Target, a hemerythrin-like domain-containing protein from Halieaceae: MSIARGTATVNGTAVRPSSSQLIWQETQHQRLFELLDALAGEAELGEVLTELHRYAEEHFALEEAYMEALAFPERAPHCRAHEKFRAQLAEIDASNISDSAVREMTAMFLREWLTRHIYGIDKTLEAFILASDLK

Starting nanobody, numbered sequentially along its chain: QVQLVESGGGLVRTGGSLRLSCAASGSLSGFYLMKWYRQAPGLQREWIATIVSAENALYASSVEGRFTGSRENEETVYLYLNNLEPEDTAVYYCEVDQVSDPDDYWGQGTQVTVSS

Predicted complex (target, then binder):
């Protein structure tokens, strides 16, 4: 599957450009974006938030485990970025985010965060893992 | 580098109102959120509001309906505190949360004291 110069197609469906060569990382990134799209839409809020918390924690915990096992040099600032996202979800939990305009704006912020995190500092972690024996 | 200055705190009686303001300056770039926190003596810092747009904000349940946040411009936000109670006594802090920066930027805080 090529993602560099054009639209990749699987079963006739266009796909989001790859975020990682690590299958687990790519899959988890895609799911997180889908949940943020659902947050912006009409999906049942409680269900979306439950899944978002579960998937975000699973994703961050796995990355953090790799960073620990490999003594990743940039572990501390990377973990702080994860903590900032966890804090955003906790603030959403502590609020009444039922208004559609607020849901949409909140999802926009989180999507921007996720994009910058994934195509930024996650790329450094990806490269470090791919160079290791723990793939 | 971002600098934040909170103001508008003071002493008010139960049921009173205050307007807090936060002015941000420095190297603000990209997408960022301005947030309000408070810290009462002996307690952990508590999130109270996130300004998500000019007219929309998230509020902690403890202040919803009494506090209103707004944004005057890119660099200035307000927090209107209404129907204040003694339990609202705290130092109120403004924070800028920049998407790509793992570090947080905080102001010095402004004291709100609510007397019986």
């Amino acid at each position: 599957m090529s993602i560099a110069r054009g639209t990749a197609t699987v079963n006739g469906t266009a796909v989001r450009p790859s975020s990682s060569q690590l299958i687990w990382q790519e899959t988890q990134h895609q799911r997180l974006f889908e949940l943020l799209d659902a947050l912006a839409g009409e999906a049942e809020l409680g269900e979306v938030l439950t899944e978002l918390h579960r998937y975000a924690e699973e994703h961050f915990a796995l990355e953090e485990a790799y960073m620990e096992a490999l003594a990743f040099p940039e572990r501390a600032p990377h973990c702080r970025a994860h903590e900032k996202f966890r804090a955003q979800l906790a603030e959403i939990d502590a609020s009444n985010i039922s208004d559609s305009a607020v849901r949409e704006m909140t999802a926009m912020f989180l999507r921007e965060w996720l994009t910058r995190h994934i195509y930024g500092i996650d790329k450094t972690l990806e490269a470090f893992i791919l160079a290791s024996d723990l793939k | 580098q971002v600098q934040l200055v909170e103001s508008g705190g003071g002493l008010v009686r139960t049921g009173g109102s205050l307007r807090l303001s936060c002015a941000a300056s420095g190297s603000l770039s990209g997408f960022y959120l301005m947030k309000w926190y408070r810290q009462a003596p002996g307690l952990q810092r508590e999130w109270i509001a996130t300004i998500v747009s000019a007219e929309n904000a998230l509020y902690a349940s403890s202040v919803e309906g009494r506090f209103t946040g707004s944004r005057e411009n890119e660099e200035t936000v307000y927090l209107y505190l209404n129907n204040l109670e003694p339990e609202d006594t705290a130092v109120y802090y403004c924070e800028v949360d920049q998407v790509s920066d793992p570090d947080d930027y905080w102001g010095q805080g402004t004291q709100v004291t609510v007397s019986s």

Nothing here rests on measurement; every structure and every effect on binding is predicted.

## Tyrosine at 101

With the starting nanobody as our reference, what does p.Asp101Tyr in CDR3 do?

Prediction: Computed affinity stays about level, and the change is not kept. Both residues hydrogen-bond to target Lys84 through their backbone, which may be why the side chain matters little here. Elsewhere, packing gains and losses appear to offset each other.

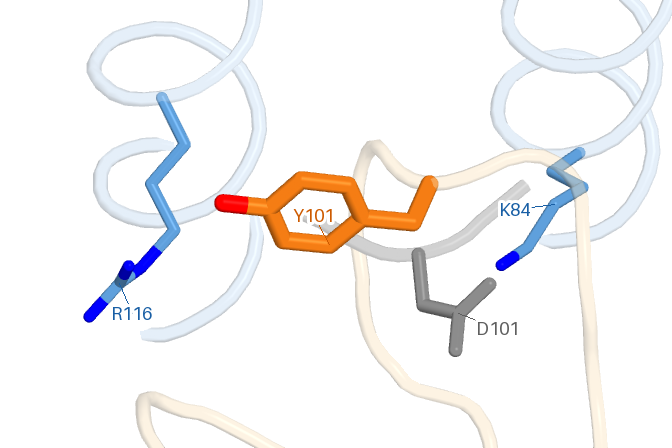
The change p.Asp101Tyr, with the old side chain in gray, the new one in orange, and target Lys84 and Arg116 in blue. Each close-up shows one of several predicted models, with close polar atoms joined by dashes; the discussion ignores those that don't recur across predictions.

## Glutamate at 58

What would you expect from p.Leu58Glu in CDR2?

Prediction: Modelled affinity falls sharply, so the reference stands. Binder Leu58 rests against target Ser95, Ile97 and Val102, whereas the variant cannot be placed reliably on the target. Burying a charge in this largely nonpolar patch is probably costly.

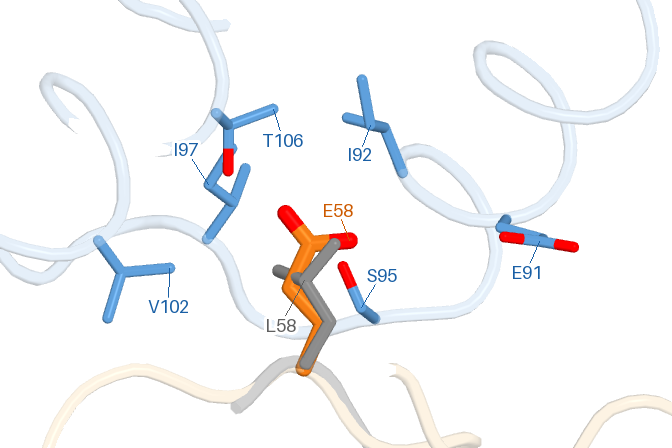
The p.Leu58Glu variant overlaid on the reference pose, with target Glu91, Ile92, Ser95, Ile97, Val102 and Thr106.

## Arginine at 35

In CDR1, p.Lys35Arg trades one positive side chain for another. How does it fare?

Prediction: It is expected to reduce affinity greatly, and is set aside. Binder Lys35 lies against target Glu91 and forms a salt bridge with it. Arginine yields no dependable binding mode, suggesting that charge alone is insufficient and that its broader tip fits poorly.

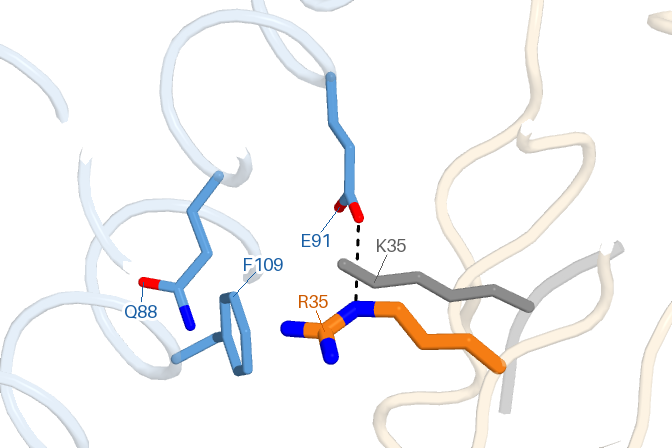
The change p.Lys35Arg beside target Gln88, Glu91 and Phe109.

## Threonine at 35

What about a short, polar side chain there, with p.Lys35Thr?

Prediction: Expected affinity falls steeply, and lysine stays. No trustworthy complex emerges, but threonine has neither the charge nor, presumably, the reach to replace the salt bridge to target Glu91.

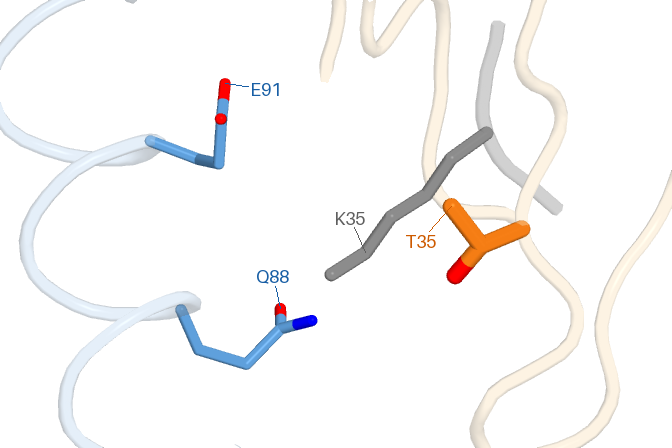
The change p.Lys35Thr with target Gln88 and Glu91.

## Asparagine at 103

What follows when p.Asp103Asn removes a charge from CDR3?

Prediction: Modelled affinity is essentially unchanged, and we keep the reference. Binder Asp103 forms a salt bridge with target Arg80, while asparagine only grazes target Lys84. That bridge seems to contribute little, as is common when water competes for the charges.

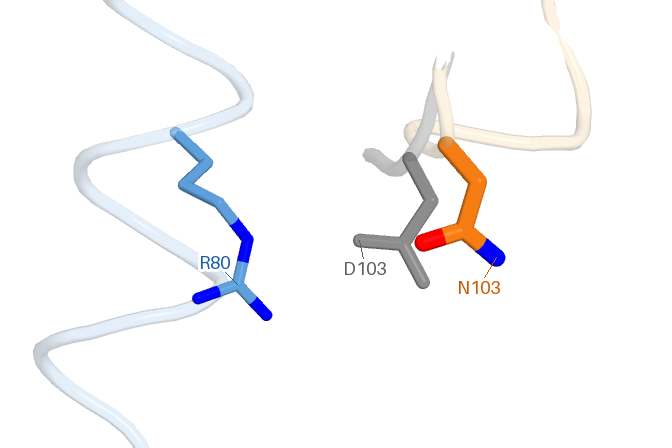
The change p.Asp103Asn with target Arg80.

## Alanine at 35

How does the binder respond when p.Lys35Ala trims this CDR1 side chain to a methyl group?

Prediction: Computed affinity falls far below that of the reference, which is retained. Alanine cannot pair with target Glu91, and the variant has no convincing placement. Together with arginine and threonine, it suggests that the site needs both the charge and the shape of lysine.

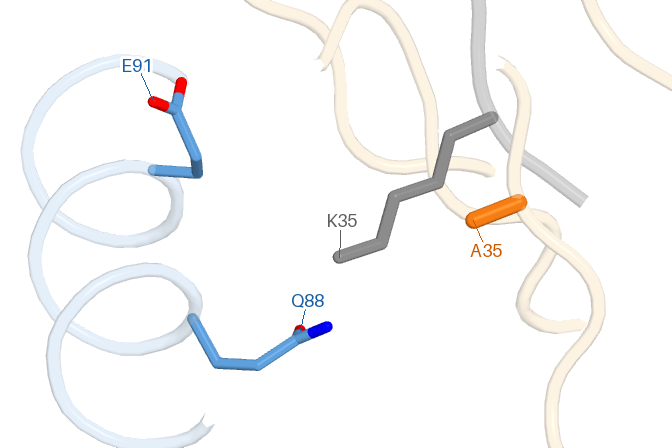
The change p.Lys35Ala with target Gln88 and Glu91.

## Aspartate at 50

What happens when p.Thr50Asp adds an acid to CDR2?

Prediction: Little effect on affinity is expected, and threonine remains. A hydrogen bond to target Glu91 gives way to one with target Gln88, and the new negative charge sits close to Glu91. That repulsion may be balanced by added hydrogen bonds, including binder Lys35 to Gln88 and binder Trp47 to Glu91.

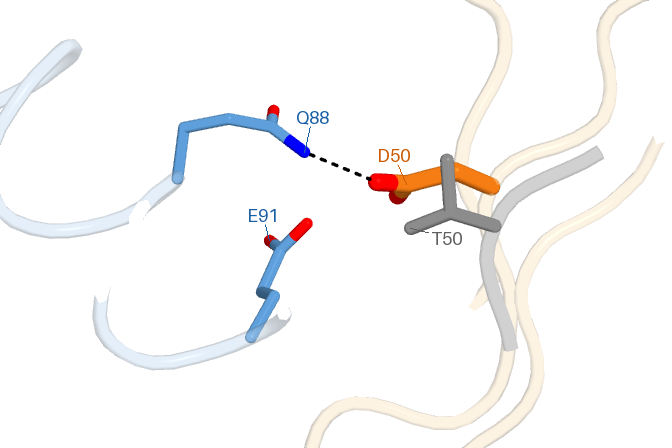
The change p.Thr50Asp near target Gln88 and Glu91.

## Lysine at 56

And if p.Asn56Lys gives CDR2 a positive charge?

Prediction: Modelled affinity rises sharply, and this variant becomes the reference. Binder Asn56 only brushes target Ala101 and Val102. Lysine lies against target Asp99 and Val102 and forms a salt bridge with Asp99, so its length and charge plausibly explain the gain.

Other contacts shift too. Binder Lys35 and Ser61 gain hydrogen bonds to target Gln88 and Asn96, respectively, and binder Leu58 reaches target Ile92. Binder Thr50 loses its bond to target Glu91.

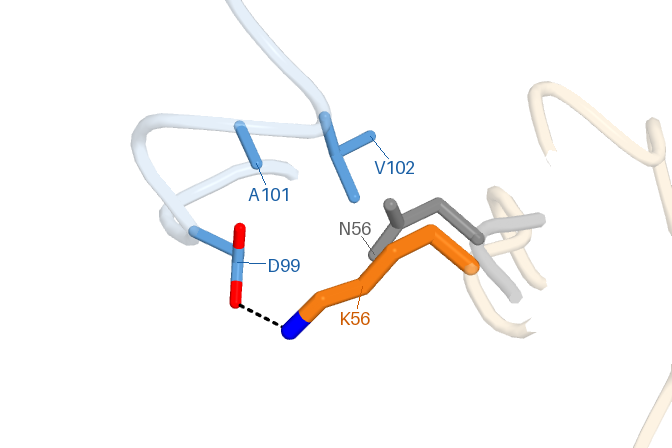
The change p.Asn56Lys with target Asp99, Ala101 and Val102.

## Isoleucine at 33

With binder Lys56 carried forward, what does p.Leu33Ile do in CDR1?

Prediction: Expected affinity holds roughly steady, and the change is not adopted. Either isomer sits against target Phe109, so this hydrophobic contact seems to tolerate different branching. An added contact between binder Pro102 and target Pro77 brings no evident benefit.

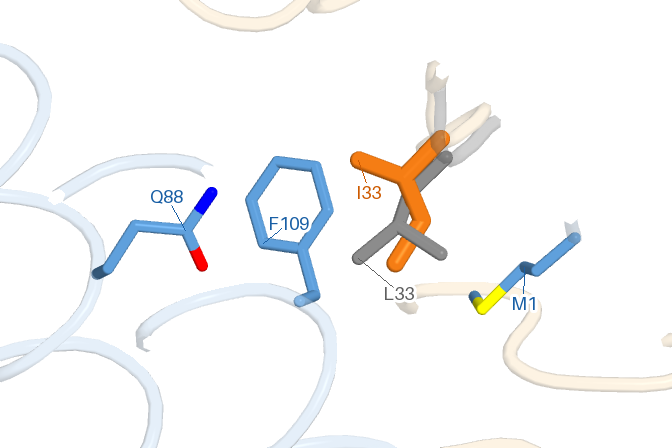
The change p.Leu33Ile with target Met1, Gln88 and Phe109.

## Leucine at 31

Does it matter if p.Phe31Leu takes an aromatic ring out of CDR1?

Prediction: Computed affinity hardly moves, and the reference keeps phenylalanine. Both side chains contact target Met108, Phe109 and Glu112. A sizeable nonpolar group apparently serves here, with or without a ring.

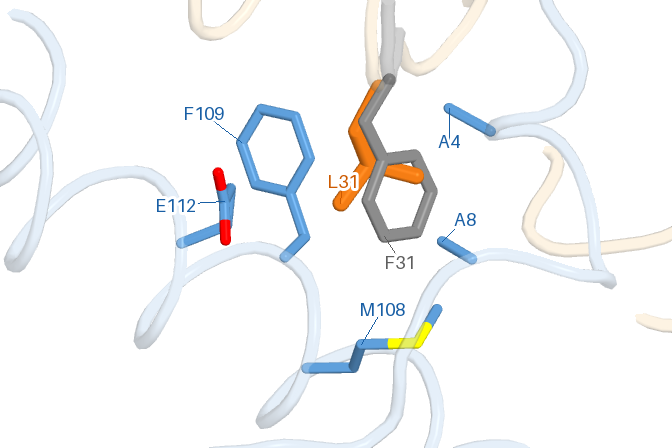
The change p.Phe31Leu, with the reference overlaid on the variant's pose, beside target Ala4, Ala8, Met108, Phe109 and Glu112.

## Histidine at 97

Where does p.Asp97His in CDR3 leave us?

Prediction: The change is expected to reduce affinity, and is dropped. Binder Asp97 forms a salt bridge with target Lys84, hydrogen-bonds to target Gln88 and touches target Phe109. Histidine contacts the same residues and keeps the hydrogen bond, but loses the salt bridge. That loss is the likely cost, even though binder Thr50 regains its bond to target Glu91.

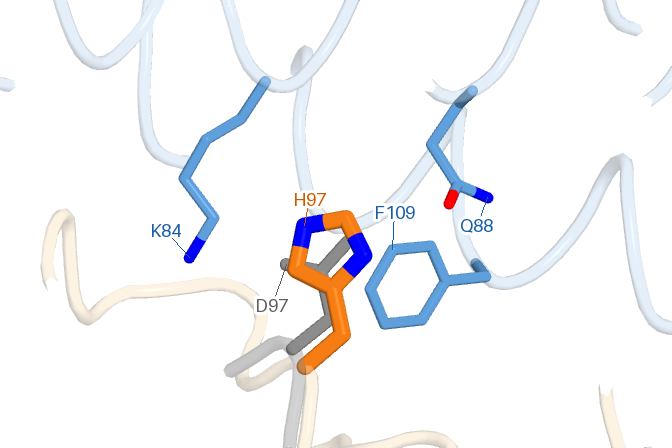
The change p.Asp97His with target Lys84, Gln88 and Phe109.

## Valine at 58

In CDR2, p.Leu58Val keeps the side chain nonpolar and shortens it by a carbon. What is your guess?

Prediction: Modelled affinity falls a long way, so leucine stays. In the reference, it nestles among target Ile92, Ser95, Ile97 and Val102. Valine only skims this patch, and binder Ser61 loses its hydrogen bond to target Asn96. Alongside the glutamate variant, this suggests a need for reach as well as nonpolar character.

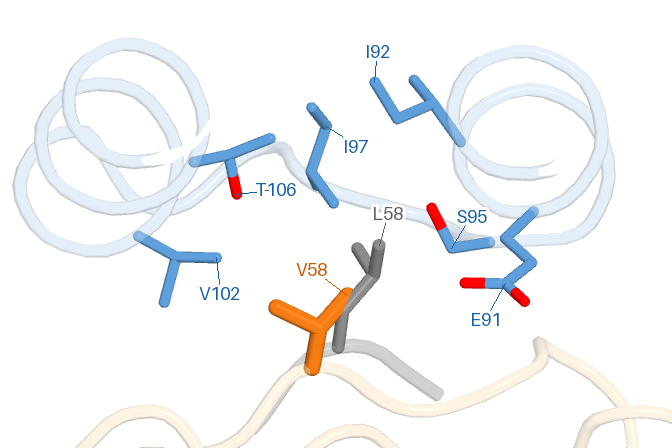
The change p.Leu58Val with target Glu91, Ile92, Ser95, Ile97, Val102 and Thr106.

## Glycine at 33

What comes of p.Leu33Gly in CDR1?

Prediction: A large fall in affinity is expected, and the reference stands. Glycine has no side chain to set against target Phe109, and the variant's position on the target is uncertain. Since isoleucine is tolerated, lost hydrophobic bulk is a plausible cause, perhaps with a looser backbone.

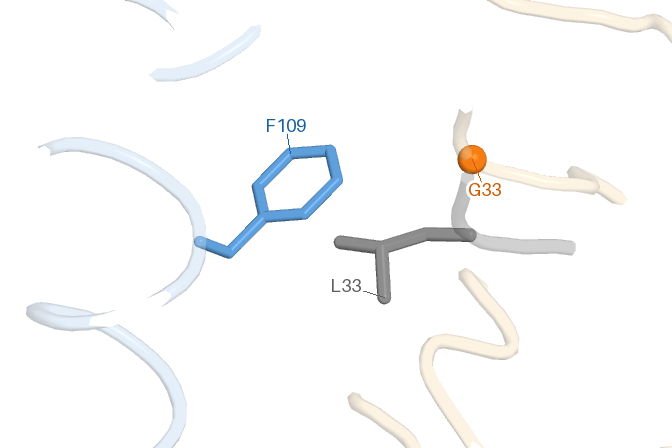
The change p.Leu33Gly with target Phe109.

## Tyrosine at 101, with Lys56

How does p.Asp101Tyr in CDR3 behave now that the reference carries Lys56?

Prediction: This time computed affinity falls, and aspartate is retained. The backbone hydrogen bond to target Lys84 survives again. However, binder Lys56 loses its salt bridge to target Asp99 and trades target Val102 for Met105, while binder Phe31 loses target Met108. The starting design has no such bridge to lose, which could explain the differing outcomes, though the contacts do not show how the effect travels between loops.

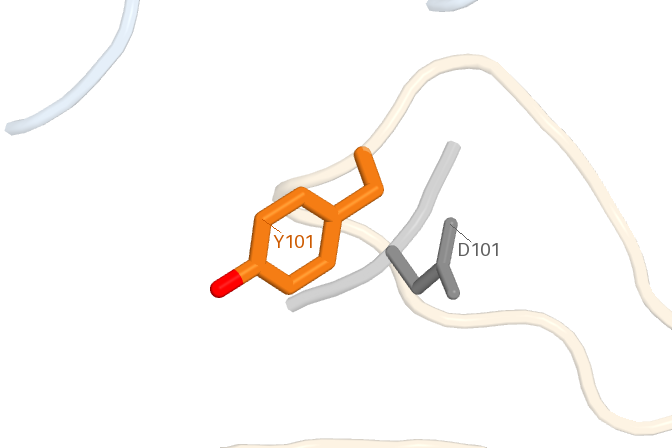
A close-up of p.Asp101Tyr, with no target residue near enough to be drawn.

## Phenylalanine at 52

What does a larger side chain do in CDR2, with p.Val52Phe?

Prediction: It is expected to enhance affinity, and the variant becomes the reference. Valine contacts target Val102 and Met105, while phenylalanine lies against target Met105 and Thr106. The broad ring may cover this stretch of helix more fully. Meanwhile, binder Lys56 gains contact with target Ala101, and binder Leu58 lets go of target Ile92.

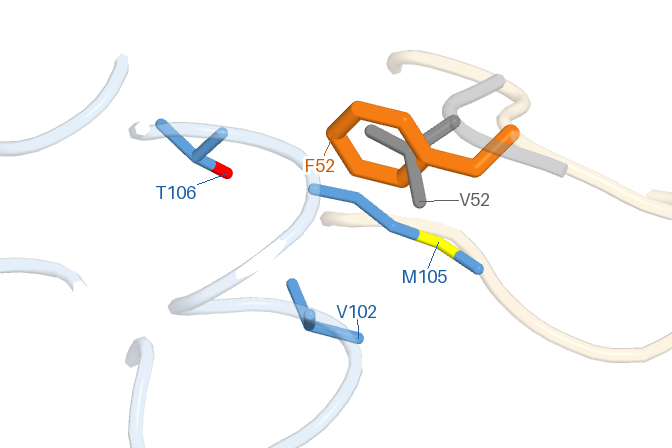
The change p.Val52Phe with target Val102, Met105 and Thr106.

## What does this target want?

The best design combines p.Asn56Lys and p.Val52Phe, and its predicted affinity is far above that of the start, with a confidently modelled interface.

Final sequence: QVQLVESGGGLVRTGGSLRLSCAASGSLSGFYLMKWYRQAPGLQREWIATIFSAEKALYASSVEGRFTGSRENEETVYLYLNNLEPEDTAVYYCEVDQVSDPDDYWGQGTQVTVSS

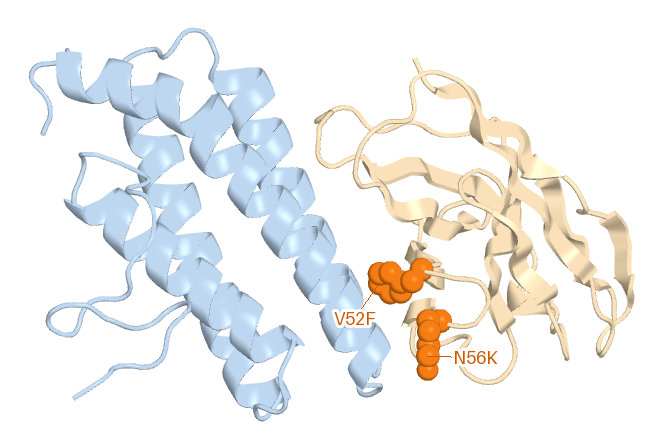
The whole final complex, with the target in pale blue, the binder in pale orange, and binder side chains Phe52 and Lys56 as orange spheres.

The predictions favor specific charge pairs: binder Lys35 with target Glu91, binder Lys56 with target Asp99, and binder Asp97 with target Lys84. The pair between binder Asp103 and target Arg80 appears dispensable.

They also favor nonpolar side chains large enough to reach the surface: leucine at binder position 58 against target Ser95, Ile97 and Val102, and phenylalanine at 52 against target Met105 and Thr106. Around target Phe109 there is more freedom, with leucine or isoleucine serving at binder position 33, and phenylalanine or leucine at 31. Binder Tyr37, Trp47, Ser61 and Val99 also line the interface, but no variant tests them.

On the binder, the predictions argue against replacing Lys35, even with arginine, shortening Leu58 or making it acidic, stripping the side chain from position 33, and putting histidine at 97. Once Lys56 is present, they disfavor tyrosine at 101 as well.